Researcher: The target is ribosomal silencing factor RsfS from Peptoclostridium.

Target sequence: MNDEIRSLVKTIYESIDDKLGEDIKILNLSGLSPIADYFVIATAGSDRQAKAIVKEIEDNLAKRGVFARGREGLASAAWILLDFGDIIVHIFKGEERKFYDLERIWKDAKDEKIENL

Starting minibinder: QSEAERRAKLRERLKQKAAIAPYLLRKVKRFFDGGDADIEIVERTYDLLLEMYNEAMEGLERLQ

The predicted pose of the binder on its target:
């Protein structure tokens, strides 16, 4: 059962939402790539908000004994990657999301709705 | 919006892409060395990420 992974995705989603992250998208990569089961993608309006979102995610997952295996992009906050193993979180600042166009690269992935997890 | 400012912004964006792609490439490479993943899916993922990296590096080269 992948109930624990889905529960972690919900926690990540709620952490982003609690810090007013925008346009939260959950991509299901099962069957398409081994690098993760899910991408969680969101937009932050500023460096400060992006870092607040990251802190909230890490604090809430730490309460469950889950810690990032890797991080990239924290200094600039233009594109932050948090690797939690089966879940990779991508936080983009503003219009950077359109520039990097990560969603187009993974266009075949199922767009999961939070209510279906 | 000066040309110098646009070039600097593009350079930073490409540097970020060039930093993210290697992380993901290293992650997928572990599945070549072992694991349950279908080799075809592993290879497709690797090629996709390598293309992302190469595009960033080519862009940075043009800005020099």
């Amino acid at each position: 059962m992948n109930d624990e992974i889905r529960s972690l995705v919900k926690t990540i989603y709620e952490s982003i939402d609690d810090k007013l992250g925008e346009d939260i998208k959950i991509l299901n990569l099962s069957g398409l790539s081994p690098i993760a089961d899910y991408f969680v993608i969101a937009t932050a309006g500023s460096d400060r908000q992006a870092k607040a979102i990251v802190k909230e995610i890490e604090d809430n997952l730490a309460k469950r004994g889950v810690f990032a295996r890797g991080r990239e992009g924290l200094a600039s906050a233009a594109w932050i990657l948090l690797d939690f193993g089966d879940i990779i979180v991508h936080i983009f600042k503003g219009e950077e999301r359109k520039f990097y166009d990560l969603e187009r690269i993974w266009k075949d992935a199922k767009d999961e709705k939070i209510e279906n997890l | 919006q000066s040309e110098a400012e646009r070039r600097a912004k593009l350079r930073e964006r490409l540097k970020q892409k060039a930093a993210i792609a290697p992380y993901l490439l290293r992650k997928v490479k572990r599945f070549f060395d072992g694991g349950d993943a279908d080799i075809e899916i592993v290879e497709r993922t690797y090629d996709l990420l390598l293309e992302m990296y190469n595009e960033a590096m080519e862009g940075l080269e043009r800005l020099q």

Modeller: Every structure and binding outcome here is computed, not measured in an experiment.

Researcher: What do the binder swaps K17F and Y23F do?

Modeller: They are predicted to diminish binding sharply, leaving no reliable pose. In the parent, K17 rests against target Y100, while Y23 covers target G70, E72 and L81 and hydrogen-bonds to D83. Phenylalanine lacks the hydroxyl for that bond, though either swap could be responsible.

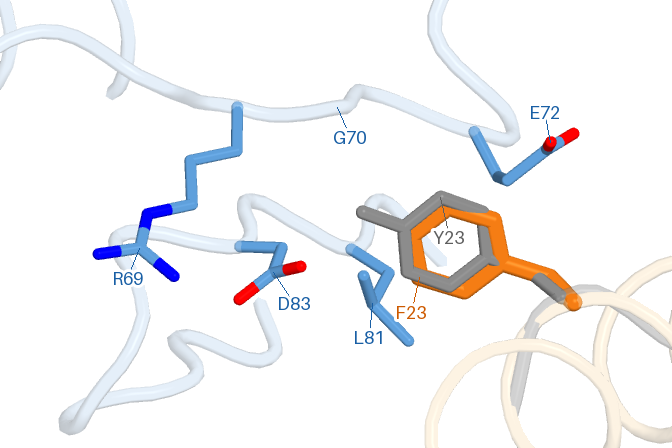
Y23F near target G70, E72, L81 and D83, with the old side chain gray, the new one orange and target residues blue. These views use one predicted model apiece and draw its polar contacts as dashes; the text goes by what most predictions agree on, which may be fewer bonds.

Researcher: Back on the starting design, what about L14S and M52V?

Modeller: Predicted binding diminishes greatly. Binder L14 only grazes target F99, and serine loses even that. M52, in the second helix, lies against target W79, whereas the shorter valine just brushes I105. Both swaps remove hydrophobic surface.

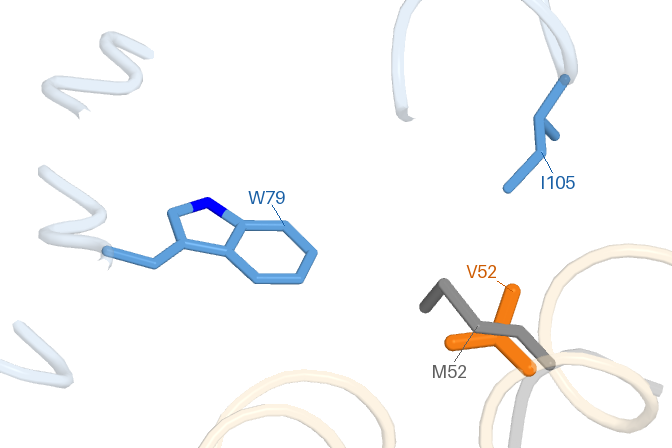
M52V with target W79 and I105.

Researcher: And Q16F with I20Y?

Modeller: This pair is predicted to diminish binding severely. Phenylalanine cannot keep Q16's hydrogen bond to the target's W79 backbone. Tyrosine retains I20's contacts with target W79 and L81 but trades E72 for H90 and L102. Binder L24 also leaves target L81, so the rings may disturb the fit.

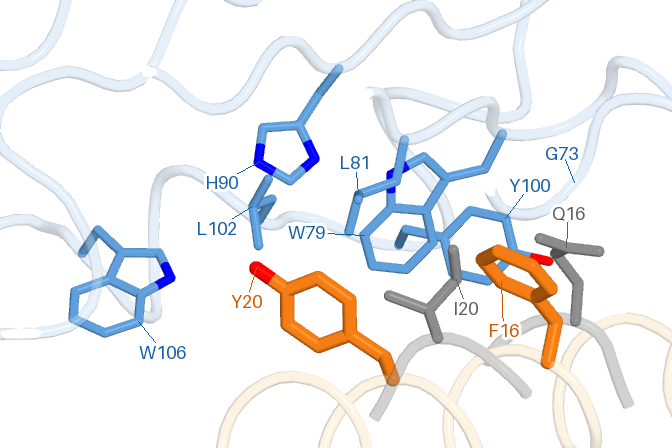
Q16F and I20Y among target G73, W79, L81, H90, Y100 and L102.

Researcher: How do R13M and A37L fare?

Modeller: Binding is expected to diminish steeply. Methionine preserves R13's contacts with target E96, F99 and Y100, but has no charge for the E96 salt bridge, a plausible cost. In the binder's loop, leucine meets target P34 just as alanine does.

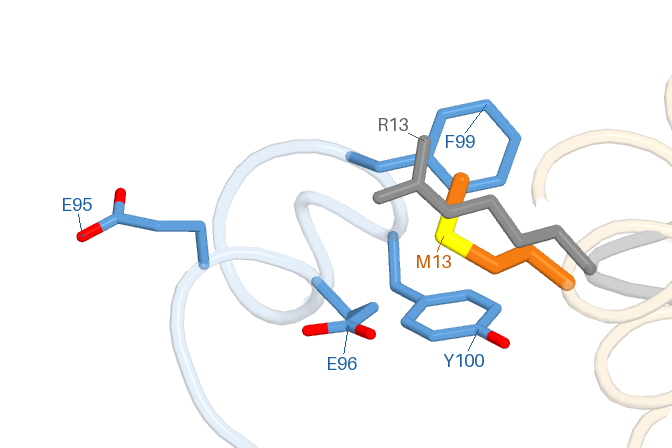
R13M beside target E96, F99 and Y100.

Researcher: What follows from R26D and M52W?

Modeller: They are predicted to diminish binding heavily. Tryptophan keeps target W79, reaches L102 and I105, and hydrogen-bonds to the Y100 backbone, so added contacts are no guarantee. Aspartate loses R26's faint contact with target E72 and might be repelled by that acid.

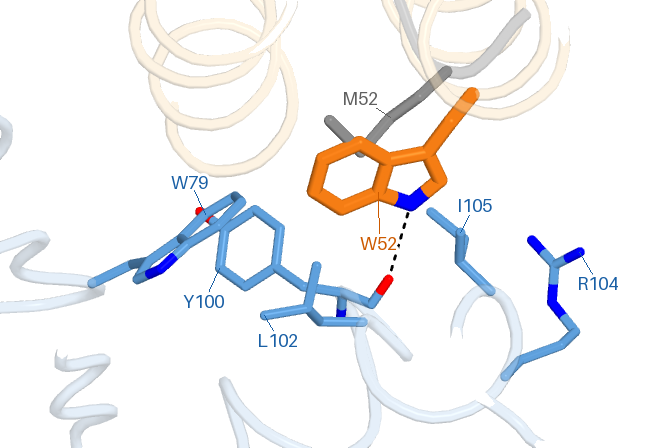
M52W with target W79, Y100, L102 and I105.

Researcher: What about I41Q and L48I, both in the second helix?

Modeller: These are predicted to boost binding, and both enter the parent. I41 lies against target L32 and S33; glutamine keeps L32 and hydrogen-bonds to the G31 backbone, which may suit a loop with available polar groups. Position 48 moves from target I105 to W106. The credit can't be divided between them.

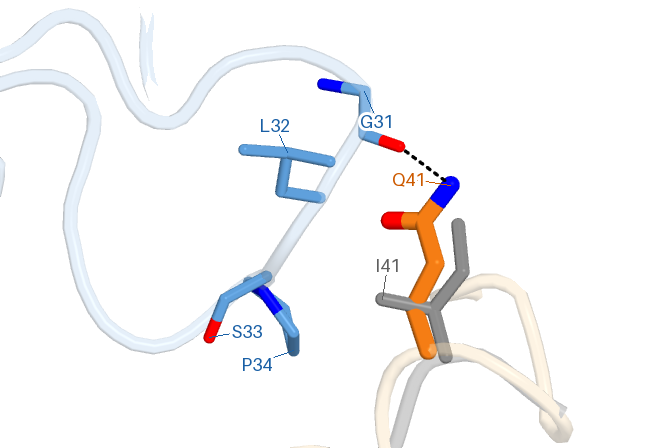
I41Q along target G31, L32, S33 and P34.

Researcher: On that parent, what do L24S and K27R give?

Modeller: Modelled binding diminishes drastically, and the binder has no dependable placement. L24 sits against target I35 and L81, nonpolar neighbours that serine would cover poorly. K27 forms a salt bridge with target D83 and hydrogen-bonds to the I35 and G85 backbones, a site arginine might fit differently.

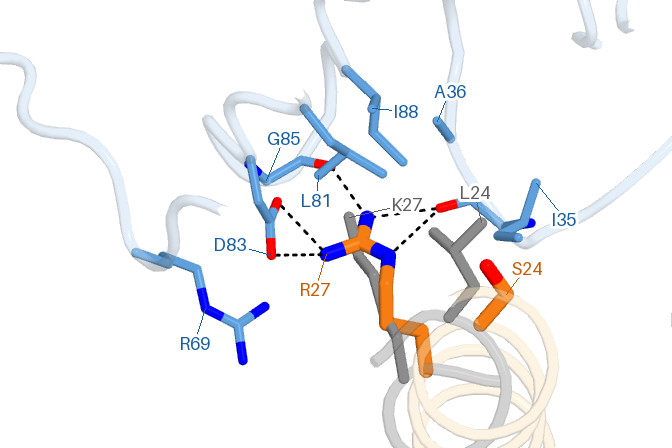
L24S and K27R near target I35, L81, D83 and G85.

Researcher: And R13P with E55N?

Modeller: The pair is predicted to diminish binding. Proline stays near target F99 and Y100 but gives up the E96 salt bridge and the backbone hydrogen bond to Y100, and it may distort the binder's first helix. Position 55 has no lasting target contact either way.

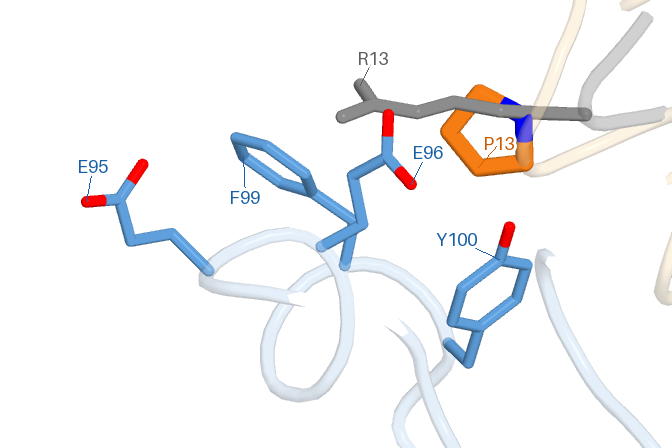
R13P beside target E96, F99 and Y100.

Researcher: What happens with I20M and I48Y?

Modeller: Predicted binding diminishes substantially. Methionine meets the same target residues as I20, namely E72, W79 and L81, while tyrosine at 48 exchanges W106 for I105. Isoleucine's compact, branched shape may matter, but the contacts don't settle it.

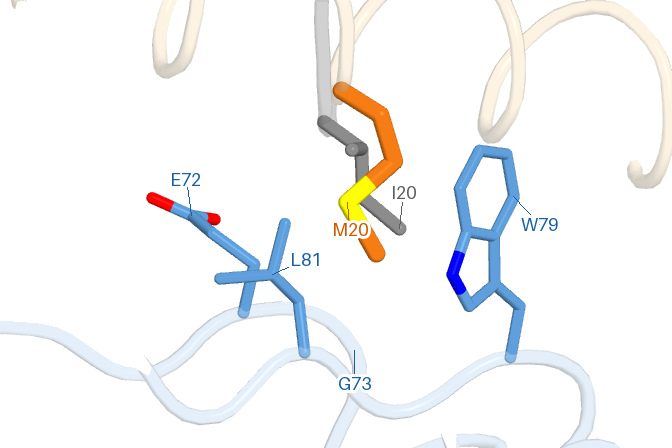
I20M with target E72, W79 and L81.

Researcher: How about L10Q and T45A?

Modeller: They are expected to diminish binding greatly, with no trustworthy pose remaining. Glutamine puts a polar group where L10 meets target F99. Alanine removes the hydroxyl through which T45, nestled against target I35, hydrogen-bonds to S33.

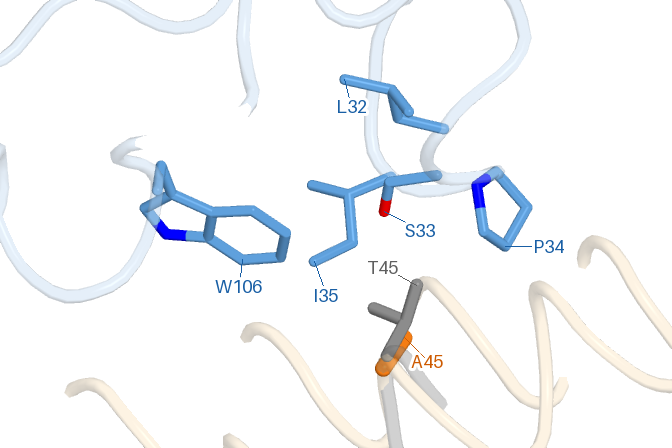
T45A near target S33, P34 and I35.

Researcher: What does the round with R13F and Q41F show?

Modeller: Binding is predicted to diminish sharply. The ring at 13 reaches target W79 and F92 but forfeits the E96 salt bridge and Y100 hydrogen bond. The ring at 41 stays against target G31 and L32 without the backbone bond. The extra nonpolar contact apparently doesn't compensate.

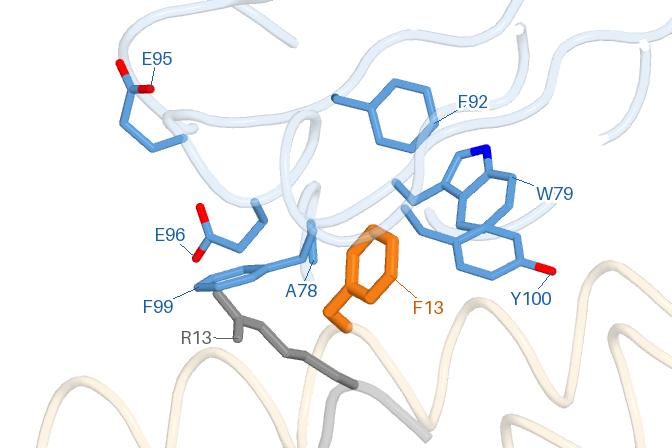
R13F among target W79, F92, E96 and Y100.

Researcher: And K9E with K27R?

Modeller: Together they are predicted to diminish binding considerably. Arginine keeps K27's salt bridge and backbone bonds, while its side chain shifts from target I35 toward I88. K9 only skims target E96, and glutamate there might be repelled. The contacts offer no clear explanation.

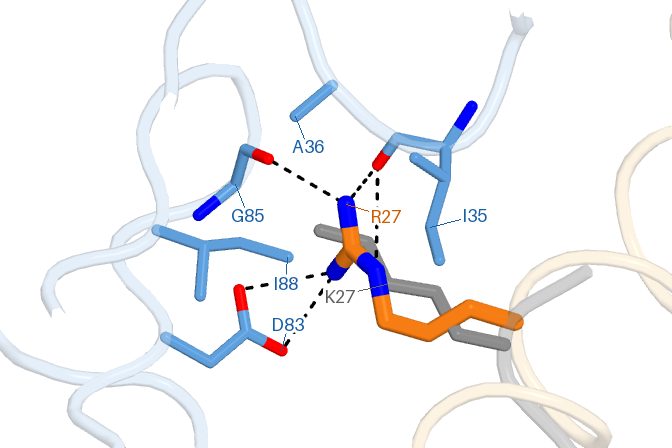
K27R with target I35, D83, G85 and I88.

Researcher: What comes of Y23N and L24Q?

Modeller: Expected binding diminishes severely, and no convincing pose emerges. Both parent residues touch target L81, with Y23 also bonding to D83 and L24 meeting I35. Polar amides probably cover this hydrophobic patch poorly.

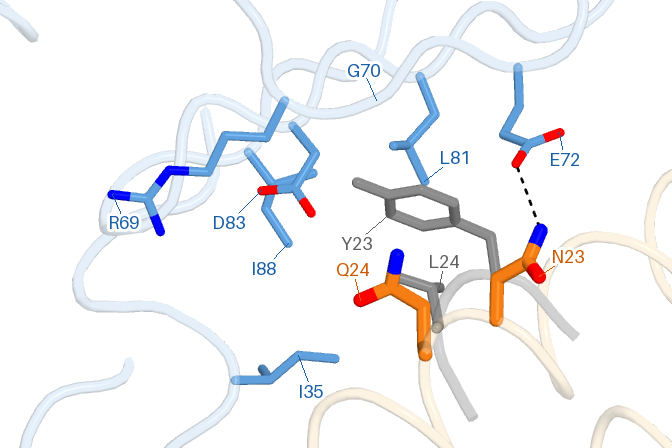
Y23N and L24Q near target I35, E72, L81 and D83.

Researcher: What about K17R and Y23H?

Modeller: These are predicted to diminish binding by a wide margin. Arginine stays against target Y100 and adds a hydrogen bond to the F99 backbone. Histidine keeps Y23's bond to target D83 but loses L81, hinting that tyrosine supplies useful reach as well as a hydroxyl.

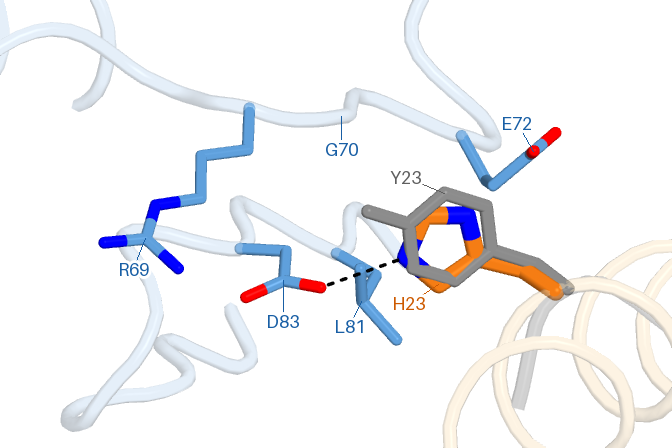
Y23H with target G70, E72, L81 and D83.

Researcher: And K9R with I20G?

Modeller: Modelled binding diminishes markedly. Glycine abandons I20's contacts with target E72, W79 and L81 and may loosen the helix; arginine at 9 finds no stable partner. Binder L10 also leaves target F99, and R13 loses its bond to Y100, suggesting a wider shift.

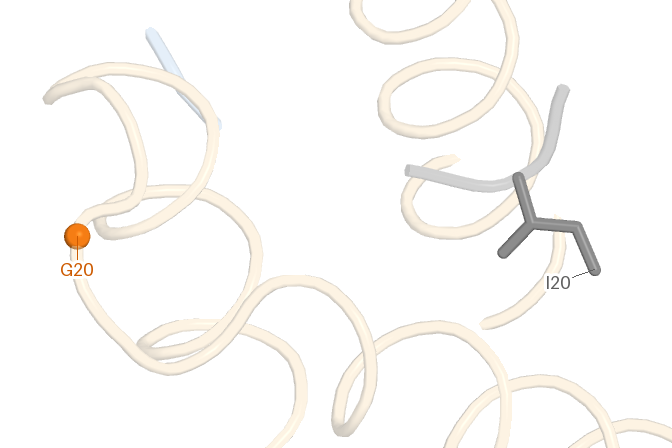
I20G, with the old binder overlaid on the new pose and no target residue near enough to draw.

Researcher: How do Q41H and T45Q fare?

Modeller: They are predicted to diminish binding strongly, and the pose becomes uncertain. The parent residues hydrogen-bond to target G31 and S33, respectively. Both replacements are polar too, so this loop may need a particular length and geometry.

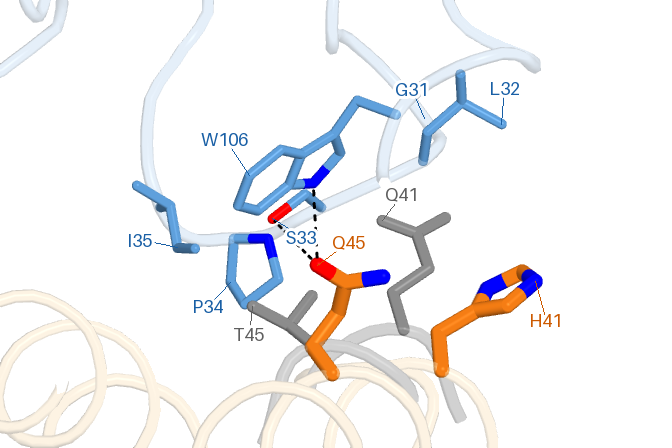
Q41H and T45Q along target G31, L32, S33 and I35.

Researcher: What do K27N and I48V do?

Modeller: Binding is expected to diminish greatly. Short, neutral asparagine loses K27's salt bridge to target D83 and its backbone bonds to I35 and G85. Valine touches target I105 instead of W106, and binder R30 ends up near the like-charged target R69.

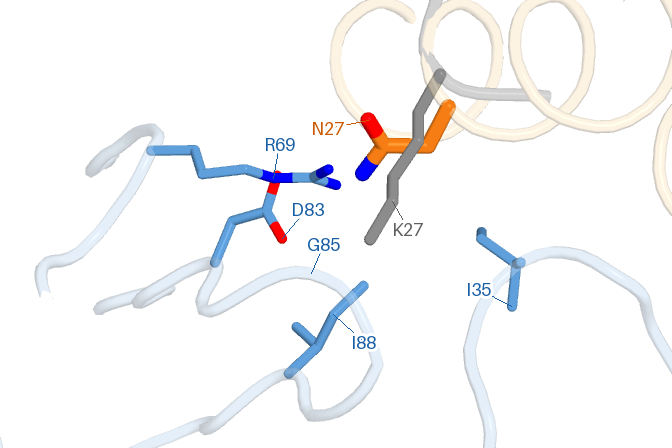
K27N with target I35, R69, D83 and G85.

Researcher: And E12F with M52A?

Modeller: The pair is predicted to diminish binding steeply. Where E12 grazes target Y100, phenylalanine settles against S76 and A78. However, alanine gives up M52's contact with target W79, and binder Q16 loses its bond to that residue's backbone, losses that may outweigh the gain.

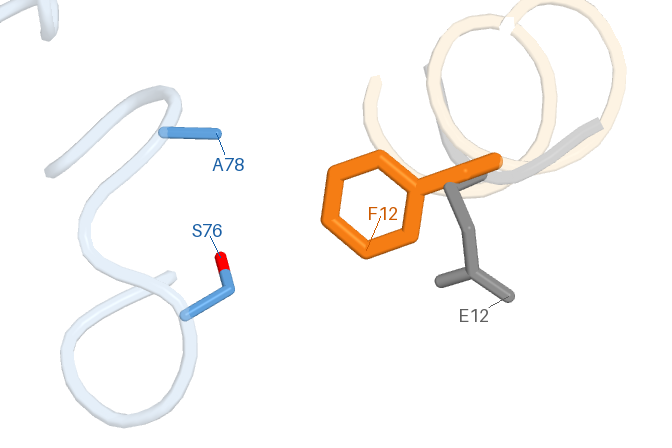
E12F beside target S76 and A78.

Researcher: What about K17Q and F31A?

Modeller: They are predicted to boost binding, and both are kept. K17 leans on target Y100, whereas glutamine only brushes W79, F99 and Y100. Alanine still meets target P34, as F31 does. Binder K27 gains target I88, and V28 replaces L24 against I35. Less bulk may let the helix settle, but neither swap is isolated.

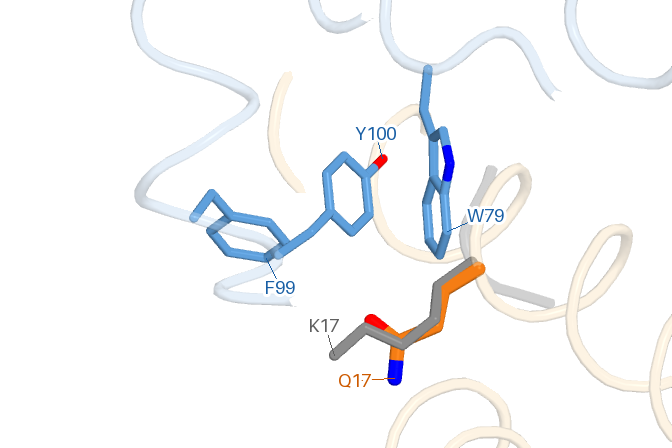
K17Q near target W79, F99 and Y100.

Researcher: Which design is best overall?

Modeller: The one carrying K17Q, F31A, I41Q and L48I. Together they are predicted to boost binding greatly over the start, with a confidently modelled interface.

Final sequence: QSEAERRAKLRERLKQQAAIAPYLLRKVKRAFDGGDADIEQVERTYDILLEMYNEAMEGLERLQ

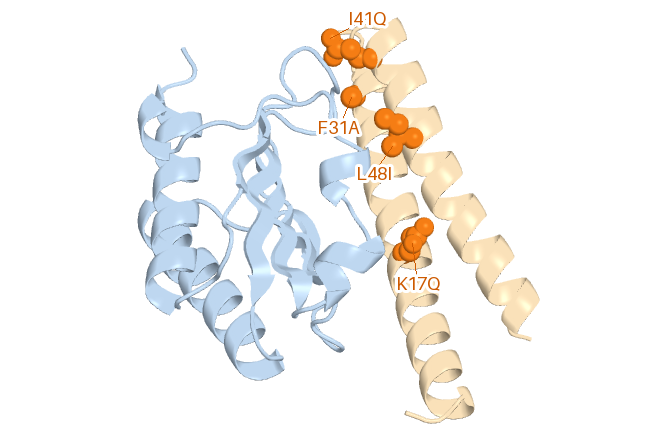
The whole final complex, target pale blue and binder pale orange, with side chains that differ from the start as orange spheres.

Researcher: What does this target want from a binder?

Modeller: The predictions favor a first helix with hydrophobic residues flanked by positive charges. Binder I20, Y23 and L24 cover target L81, with I20 also meeting W79 and Y23 hydrogen-bonding to D83. On one side, R13 pairs with target E96 and L10 meets F99. On the other, K27 pairs with target D83 and bonds to the I35 and G85 backbones.

In the second helix, they favor Q41 and T45 hydrogen-bonding to target G31 and S33, and I48 against W106. Glutamine at binder position 17 and alanine at 31 suffice.

Since every round combines swaps, the warnings are inferences: avoid removing the charge at 13 or 27, shrinking the hydrophobic residues at 20, 23 and 24, replacing T45 or M52, or adding aromatic bulk merely for more contact.